# Reading a Minibinder's Interface with a Pentapeptide Repeat Protein

The target is a pentapeptide repeat-containing protein from Pseudomonas.

Target sequence: MITLYFETGEAVQYSCDSFVGLNFNGASLHRAIFQGLDVSNANFANANLRNAIFDFAILSGSCMSNAALMNATLTCAKMEGVDLSGAIAVGAVFAGANLSMSNLKNVDVRGACFKGANLCGANFLVEQIEESDLSGAQYDSETVWPNGFKPALHGAIKI

Its site is made mostly of loops, with charged residues such as Glu7, Arg31 and Glu131 and uncharged ones such as Met70, Asn71 and Gly91. The binder is an 81-residue helical miniprotein that faces it with helices 1 and 3.

Starting binder, our first running best: LKEKVKNFLERQIGFINRVIKYVKKSKLSGEEKKKLIKKLRYYRKKFKKLLKELEKAKTEKEAKEIKKKGLEIDEKLQKVV

Structure prediction before any mutation:
């Protein structure tokens, strides 16, 4: 039995031994607290993750496609290979997150913060890239950018 | 508890700051920008006031009440953005 806590003080109990590989497809997870938890290979597709806290969480290999991530924080989260395609990440914080090899195709990144994030090998074909913060974000020759975008002019660092 | 409530309030302020920044760069009309930014500044002020109240809070009950007020303000903010 594991318990998920919410900033409201509410809690939900799951009849399993870990969050790893759990299916949260379409789940109502508004303000859920995943801080520091191992949620690798979990399915968050279509989930409501508005205001959720993933700071320092392990999300490697998880699916977050079409998730609502407005004002979610994922500071320093390990997000290698995460599928974020089509998510709504308005105002979300990915500062210092490891997003290497992740898929961010069609993510709405207005007001999102990627300061110091690792974007090496990521598909960064996001929507509204000019309205995000890429200061200090790291990328490589495998990172895919929107046509005509010059990441170095926006403070990103090629490694 | 008090540190967790502080972090919650600071996250909402940070969110509002990031939204204001992108609204200023958006394709919205000047009047739409002004109206939206005014609403966002109103909510930011309310969160900053709660942060000051938290600094003076001496009990867990006081911190919980401040968190409850912050959650109520955030619910209204969600409808604006």
């Amino acid at each position: 039995m594991i318990t998920l806590y919410f900033e409201t003080g509410e809690a939900v109990q799951y009849s399993c031994d870990s969050f790893v590989g759990l299916n949260f497809n379409g789940a109502s997870l508004h303000r859920a607290i995943f801080q520091g938890l191992d949620v690798s290979n979990a399915n968050f597709a279509n989930a409501n993750l508005r205001n959720a806290i993933f700071d320092f969480a392990i999300l490697s290999g998880s699916c977050m496609s079409n998730a609502a991530l407005m004002n979610a924080t994922l500071t320093c989260a390990k997000m290698e290979g995460v599928d974020l395609s089509g998510a709504i990440a308005v105002g979300a914080v990915f500062a210092g997150a490891n997003l290497s090899m992740s898929n961010l195709k069609n993510v709405d990144v207005r007001g999102a913060c990627f300061k110091g994030a690792n974007l090496c090998g990521a598909n960064f074909l996001v929507e509204q890239i000019e309205e995000s913060d890429l200061s200090g974000a790291q990328y490589d020759s495998e990172t895919v950018w929107p046509n005509g975008f010059k990441p170095a002019l926006h403070g990103a660092i090629k490694i | 508890l008090k540190e967790k409530v502080k972090n919650f309030l600071e996250r909402q302020i940070g969110f509002i700051n990031r939204v204001i920044k992108y609204v200023k760069k958006s394709k919205l009309s000047g009047e739409e920008k002004k109206k939206l930014i005014k609403k966002l500044r109103y909510y930011r002020k309310k969160f900053k006031k709660l942060l000051k109240e938290l600094e003076k809070a001496k009990t867990e009950k006081e911190a919980k009440e401040i968190k409850k007020k912050g959650l109520e303000i955030d619910e209204k903010l969600q409808k604006v953005v």

All structures and outcomes here come from computation, and none from experiment.

## 1. Arg11Leu and Gln78Glu

Were the binder to carry Arg11Leu and Gln78Glu, how would it fare against the running best?

Result: Likely far worse, with no reliable pose predicted. In the starting binder, Arg11 on helix 1 forms a salt bridge with target Glu7 and rests against Ile53, while Gln78 on helix 3 hydrogen-bonds to target Arg50. Leucine cannot pair with Glu7, a plausible cause, though Glu78 may contribute.

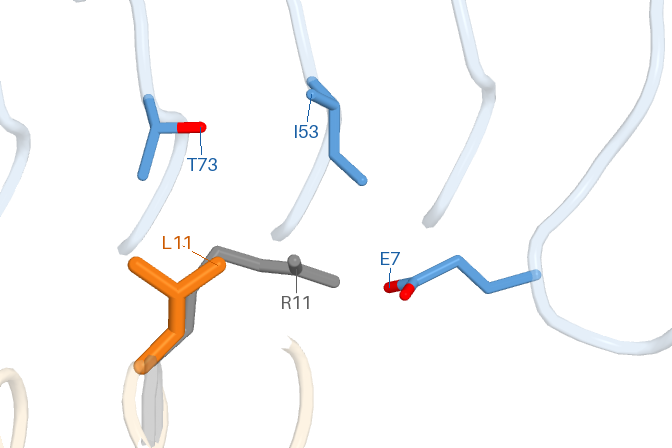
Arg11Leu overlaid on the earlier pose near target Glu7, Ile53 and Thr73, with the old side chain gray, the new orange and the target's residues blue. These views use one predicted model apiece and draw its polar contacts as dashes; the text follows the consensus of the predictions, so the two can differ.

## 2. Tyr22Asp

Is the Tyr22Asp variant a stronger binder?

Result: No, it is predicted to be much weaker, and its placement is uncertain. The binder's Tyr22, on helix 1, lies against target Val90, Arg110, Gly111 and Glu131. Aspartate is probably too short to cover that patch, and Glu131 may repel it.

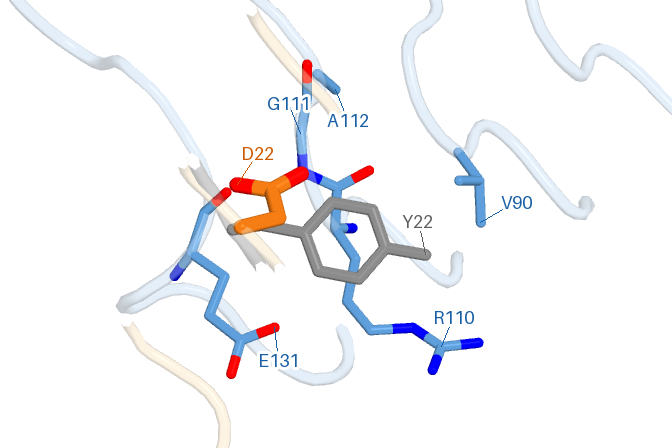
Tyr22Asp overlaid on the earlier pose near target Val90, Arg110, Gly111 and Glu131.

## 3. Ser26Leu and Asp74Lys

What is the verdict on Ser26Leu with Asp74Lys?

Result: Strongly detrimental in the prediction, which settles on no clear pose. The binder's Ser26, in a loop, only grazes target Glu131, but Asp74 on helix 3 forms a salt bridge with target Arg31. Lysine would turn that attraction into repulsion, making it the likelier culprit.

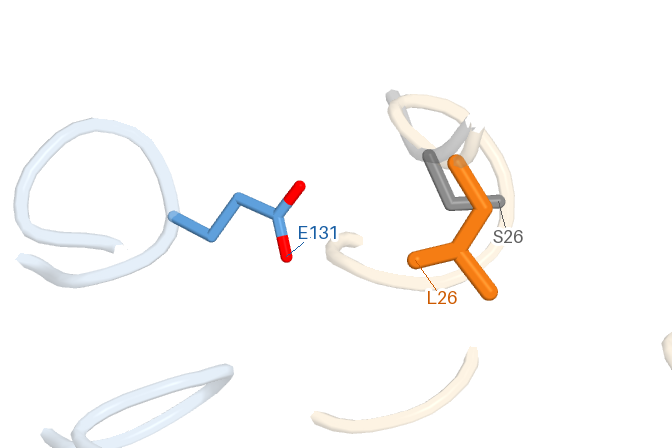
Ser26Leu overlaid on the earlier pose near target Glu131.

## 4. Lys4Met and Leu71Phe

Do Lys4Met and Leu71Phe compromise recognition of the target?

Result: No, predicted recognition improves, and this candidate becomes the running best. On helix 3, the binder's Leu71 rests against target Arg31, whereas the broader Phe71 also reaches Glu7 and Thr8. Position 4, on helix 1, makes no lasting contact before or after. The ring's extra coverage may explain the gain, but neither replacement is tested alone, and both carry forward.

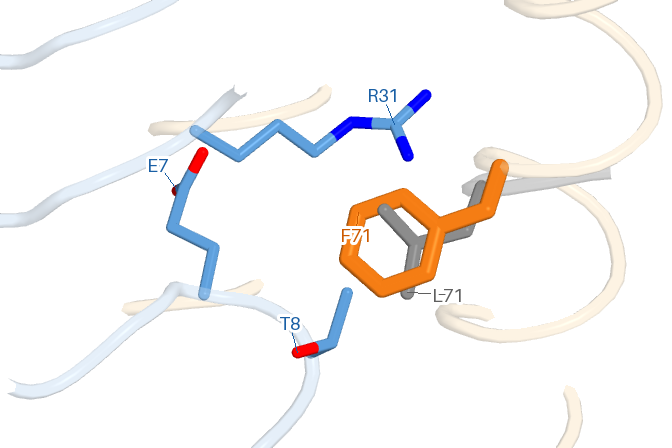
Leu71Phe beside target Glu7, Thr8 and Arg31.

## 5. Phe15Arg and Lys25Gln

With Phe15Arg and Lys25Gln, how would the binder compare with the running best?

Result: Likely far worse, with no trustworthy pose. On helix 1, the binder's Phe15 nestles against target Met70, Asn71 and Gly91, while Lys25 merely brushes Glu130 and Glu131. A flexible, charged arginine probably suits that uncharged patch poorly, although the two effects cannot be separated.

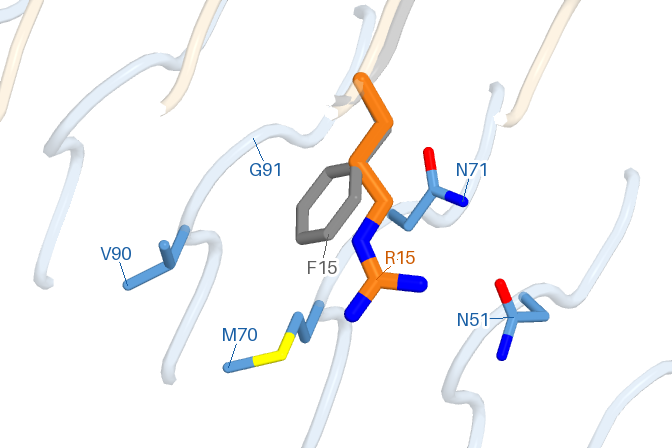
Phe15Arg overlaid on the earlier pose near target Met70, Asn71 and Gly91.

## 6. Tyr22Met

Does Tyr22Met make a stronger binder?

Result: No, predicted binding is weaker. Met22 keeps contact with target Arg110, Gly111 and Glu131 but loses Val90, and the binder's Arg18 slips off Gly111. Methionine seems to cover more of the patch than aspartate could, yet less than the tyrosine ring.

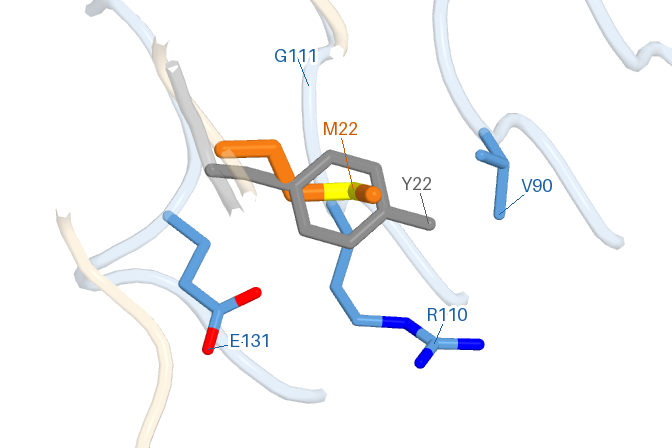
Tyr22Met beside target Val90, Arg110, Gly111 and Glu131.

## 7. Phe15His

And the verdict on Phe15His?

Result: Predicted to be highly detrimental, leaving the binder without a dependable pose. Histidine is aromatic, but smaller and more polar than phenylalanine. The surface formed by target Met70, Asn71 and Gly91 apparently needs a larger, more hydrophobic ring.

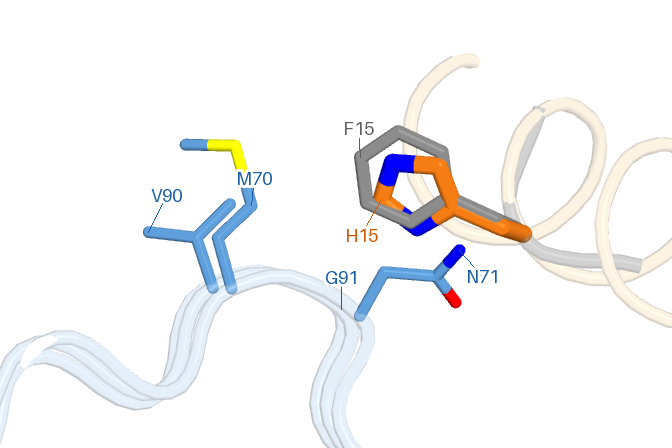
Phe15His overlaid on the earlier pose near target Met70, Asn71 and Gly91.

## 8. Phe71Glu

Does Phe71Glu compromise recognition?

Result: Yes, modelled recognition suffers badly. Where the ring lies against target Glu7, Thr8 and Arg31, glutamate only skims the last two. The binder's Lys67 loses its hydrogen bond to the Glu7 backbone, and Arg18 leaves Gly111. New contacts from binder Met4, Phe8 and Arg11 do not compensate. Nonpolar bulk seems more useful here than a charge opposite to that of Arg31.

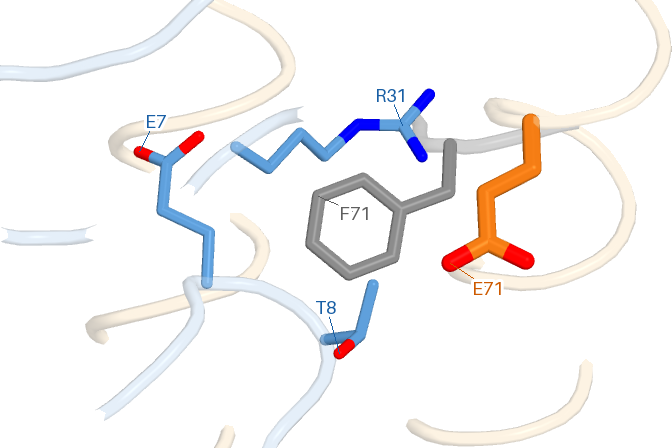
Phe71Glu beside target Glu7, Thr8 and Arg31.

## 9. Phe8Tyr and Phe15Val

Were the binder to carry Phe8Tyr and Phe15Val, would it outdo the running best?

Result: It would likely fare far worse, and no convincing pose emerges. The binder's Phe8, on helix 1, hardly meets target Glu7, so suspicion falls mainly on Val15. Valine is hydrophobic, but probably too short to span target Met70, Asn71 and Gly91.

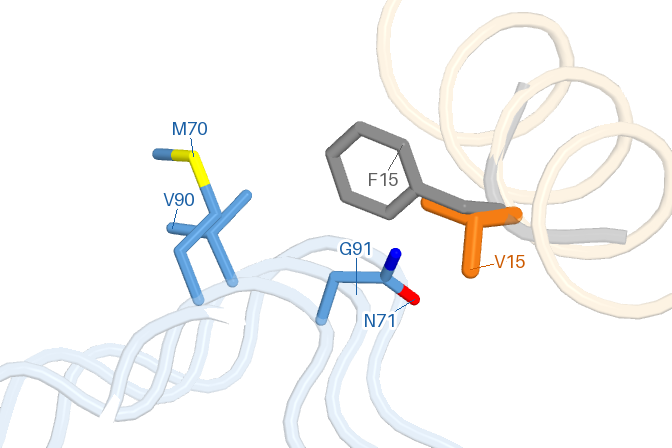
Phe15Val overlaid on the earlier pose near target Met70, Asn71 and Gly91.

## 10. Lys25Arg and Glu75His

Is the variant with Lys25Arg and Glu75His a stronger binder?

Result: No, it is expected to be far weaker. Arg25, like the lysine, stays at the fringe of target Glu130 and Glu131. On helix 3, the binder's Glu75 forms a salt bridge with target Arg31, whereas His75 holds no stable contact. Binder Arg18 also leaves Gly111, but the lost charge pair is the more plausible explanation.

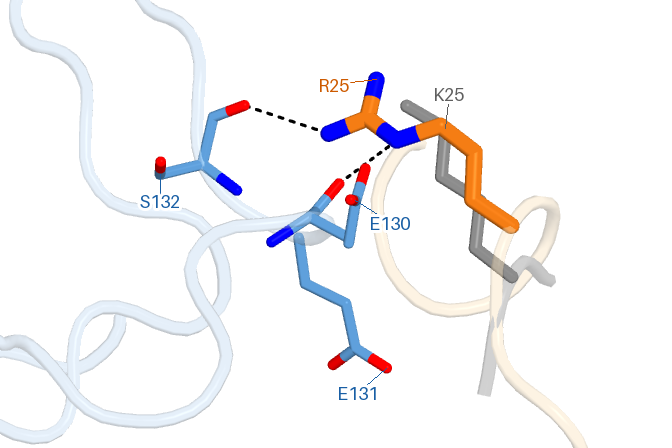
Lys25Arg beside target Glu130, Glu131 and Ser132.

## 11. Lys25Arg and Asp74Leu

What is the verdict on Lys25Arg with Asp74Leu?

Result: Severely detrimental by prediction, with the pose unresolved. Leucine removes the binder's Asp74 salt bridge to target Arg31, suggesting that losing the acid is costly even without reversing its charge. Lys25Arg keeps its charge at a marginal contact, but cannot be ruled out.

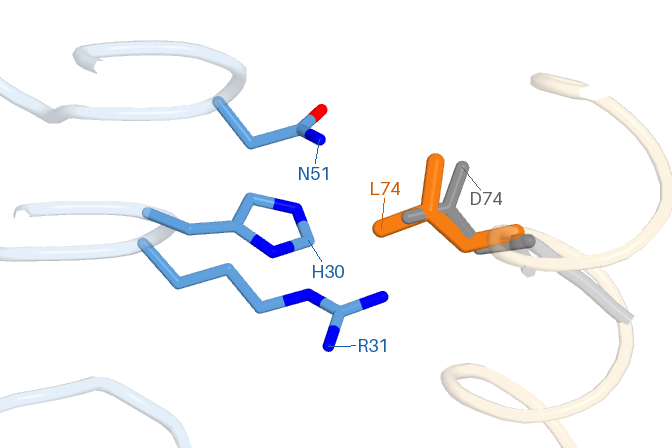
Asp74Leu overlaid on the earlier pose near target His30, Arg31 and Asn51.

## 12. Phe15Thr and Tyr22Trp

Do Phe15Thr and Tyr22Trp compromise recognition?

Result: Yes, predicted recognition falls sharply, and the binder cannot be placed with confidence. Threonine removes the ring lying against target Met70, Asn71 and Gly91, while tryptophan enlarges the one beside Val90 and Arg110. Thr15 could account for the loss, so we learn little about Trp22 itself.

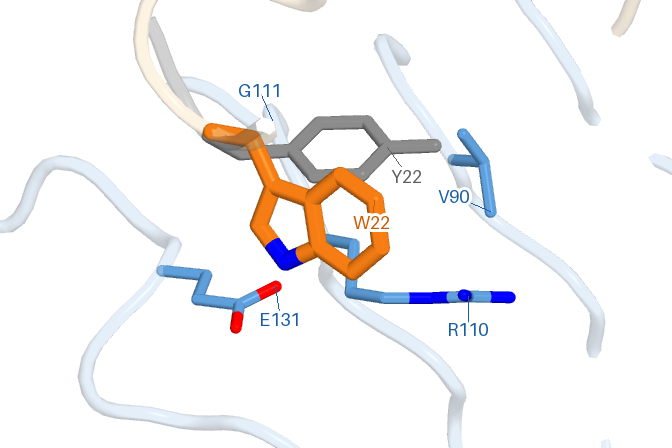
Tyr22Trp overlaid on the earlier pose near target Val90, Arg110, Gly111 and Glu131.

## 13. Glu75Leu

How would a binder carrying Glu75Leu fare against the running best?

Result: Likely far worse. The salt bridge to target Arg31 disappears, and Leu75 finds no lasting partner. Because this replacement comes alone, it is good evidence that position 75 needs its negative charge.

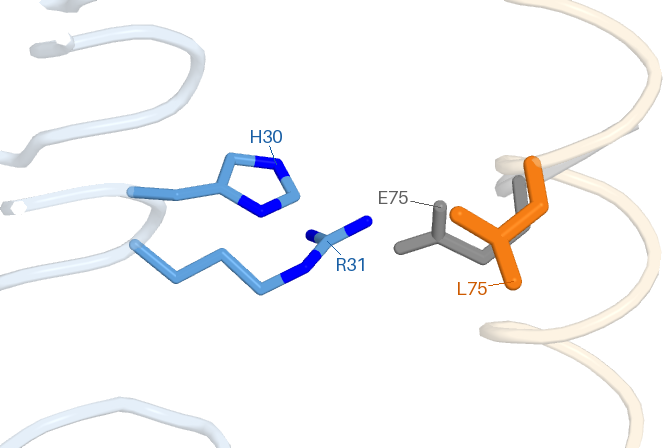
Glu75Leu beside target His30 and Arg31.

## 14. Arg11Gln

Is the Arg11Gln variant a stronger binder?

Result: No, it is computed to be much weaker, with no settled pose. In the running best, Arg11 pairs with target Glu7 and lies along Ile53 and Thr73. Glutamine can hydrogen-bond but is shorter and neutral, so charge, reach or both probably matter.

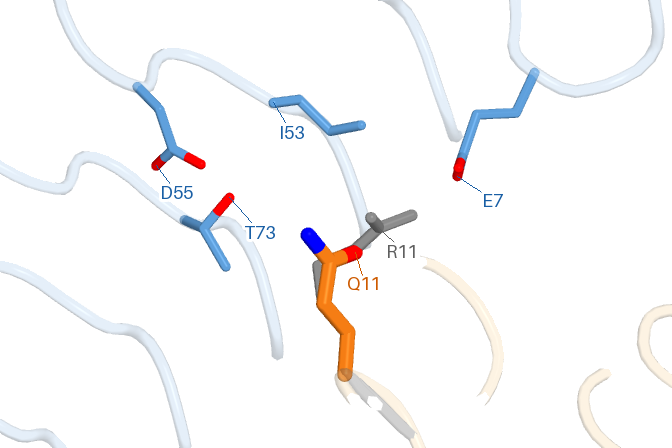
Arg11Gln overlaid on the earlier pose near target Glu7, Ile53 and Thr73.

## 15. Glu75Asp

What is the verdict on Glu75Asp?

Result: Beneficial in the prediction, and this candidate becomes the running best. Asp75 keeps the salt bridge to target Arg31 with a shorter side chain. The neighboring Asp74 gains a hydrogen bond to target Asn51, which may reflect a closer fit of helix 3. Binder Arg18 leaves Gly111 here too, so that contact appears dispensable.

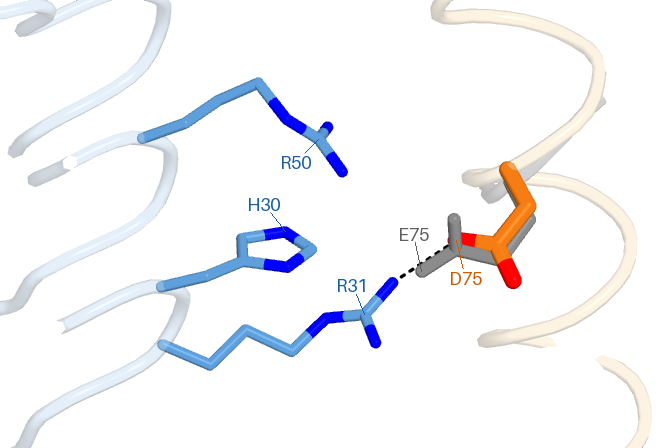
Glu75Asp beside target His30, Arg31 and Arg50.

## 16. Phe15Tyr and Asp74Asn

Do Phe15Tyr and Asp74Asn compromise recognition?

Result: Yes, predicted recognition is heavily compromised, and no credible pose remains. The binder's Asp74 by now forms salt bridges with target Arg31 and Arg50, besides bonding to Asn51. Asparagine keeps its shape but drops its charge, while Tyr15 adds a hydroxyl to the ring facing target Met70, Asn71 and Gly91. Either could be responsible.

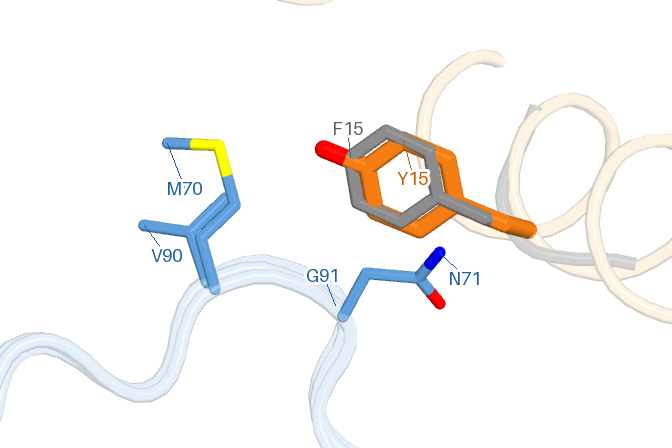
Phe15Tyr overlaid on the earlier pose near target Met70, Asn71 and Gly91.

## 17. Phe15Tyr

Were the binder to carry Phe15Tyr alone, how would it fare?

Result: Likely on par with the running best, which stays in place. Tyr15 keeps target Asn71 and Gly91 but loses Met70. Elsewhere, binder Arg18 regains Gly111 and Gln78 loses its hydrogen bond to Arg50. The hydroxyl seems tolerated, which points to Asp74Asn, alone or in combination, as the trouble in candidate 16.

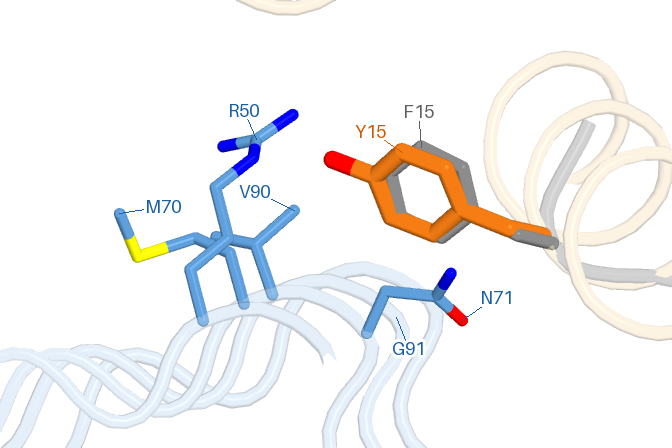
Phe15Tyr with target Arg50, Met70, Asn71 and Gly91.

## What the target asks of a binder

The best design overall is candidate 15, carrying Lys4Met, Leu71Phe and Glu75Asp. It is predicted to bind far better than the starting binder, with a confidently modelled interface.

Final sequence: LKEMVKNFLERQIGFINRVIKYVKKSKLSGEEKKKLIKKLRYYRKKFKKLLKELEKAKTEKEAKEIKKKGFEIDDKLQKVV

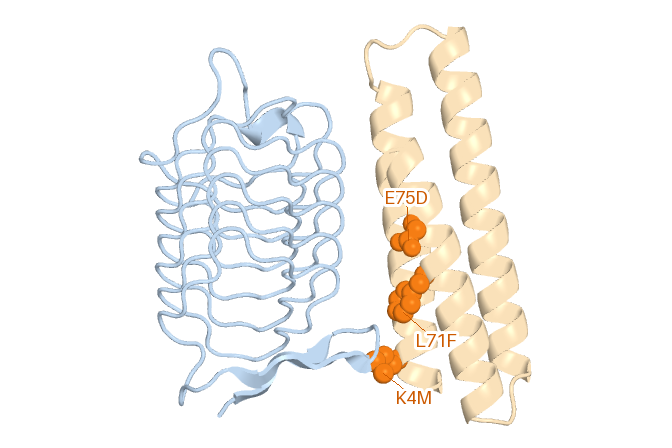
The final complex, with the target pale blue, the binder pale orange and the side chains that differ from the start as orange spheres.

On the binder's helix 1, the predictions favor arginine at 11 to pair with target Glu7, phenylalanine or tyrosine at 15 against Asn71 and Gly91, and tyrosine at 22 across Val90, Arg110, Gly111 and Glu131. Binder Gln12 and Arg18 add hydrogen bonds around target Asn71 and Gly91, but are never varied.

On helix 3, they favor surrounding target Arg31 with a hydrophobic side chain at 71, phenylalanine in the best design, and acids at 74 and 75. Aspartate is preferred to glutamate at 75. The case for Asp74 is less direct, since it changes only alongside other replacements.

The predictions argue against neutral residues at 11, small or charged ones at 15, giving up the ring at 22, an acid at 71, and removing either negative charge that faces Arg31.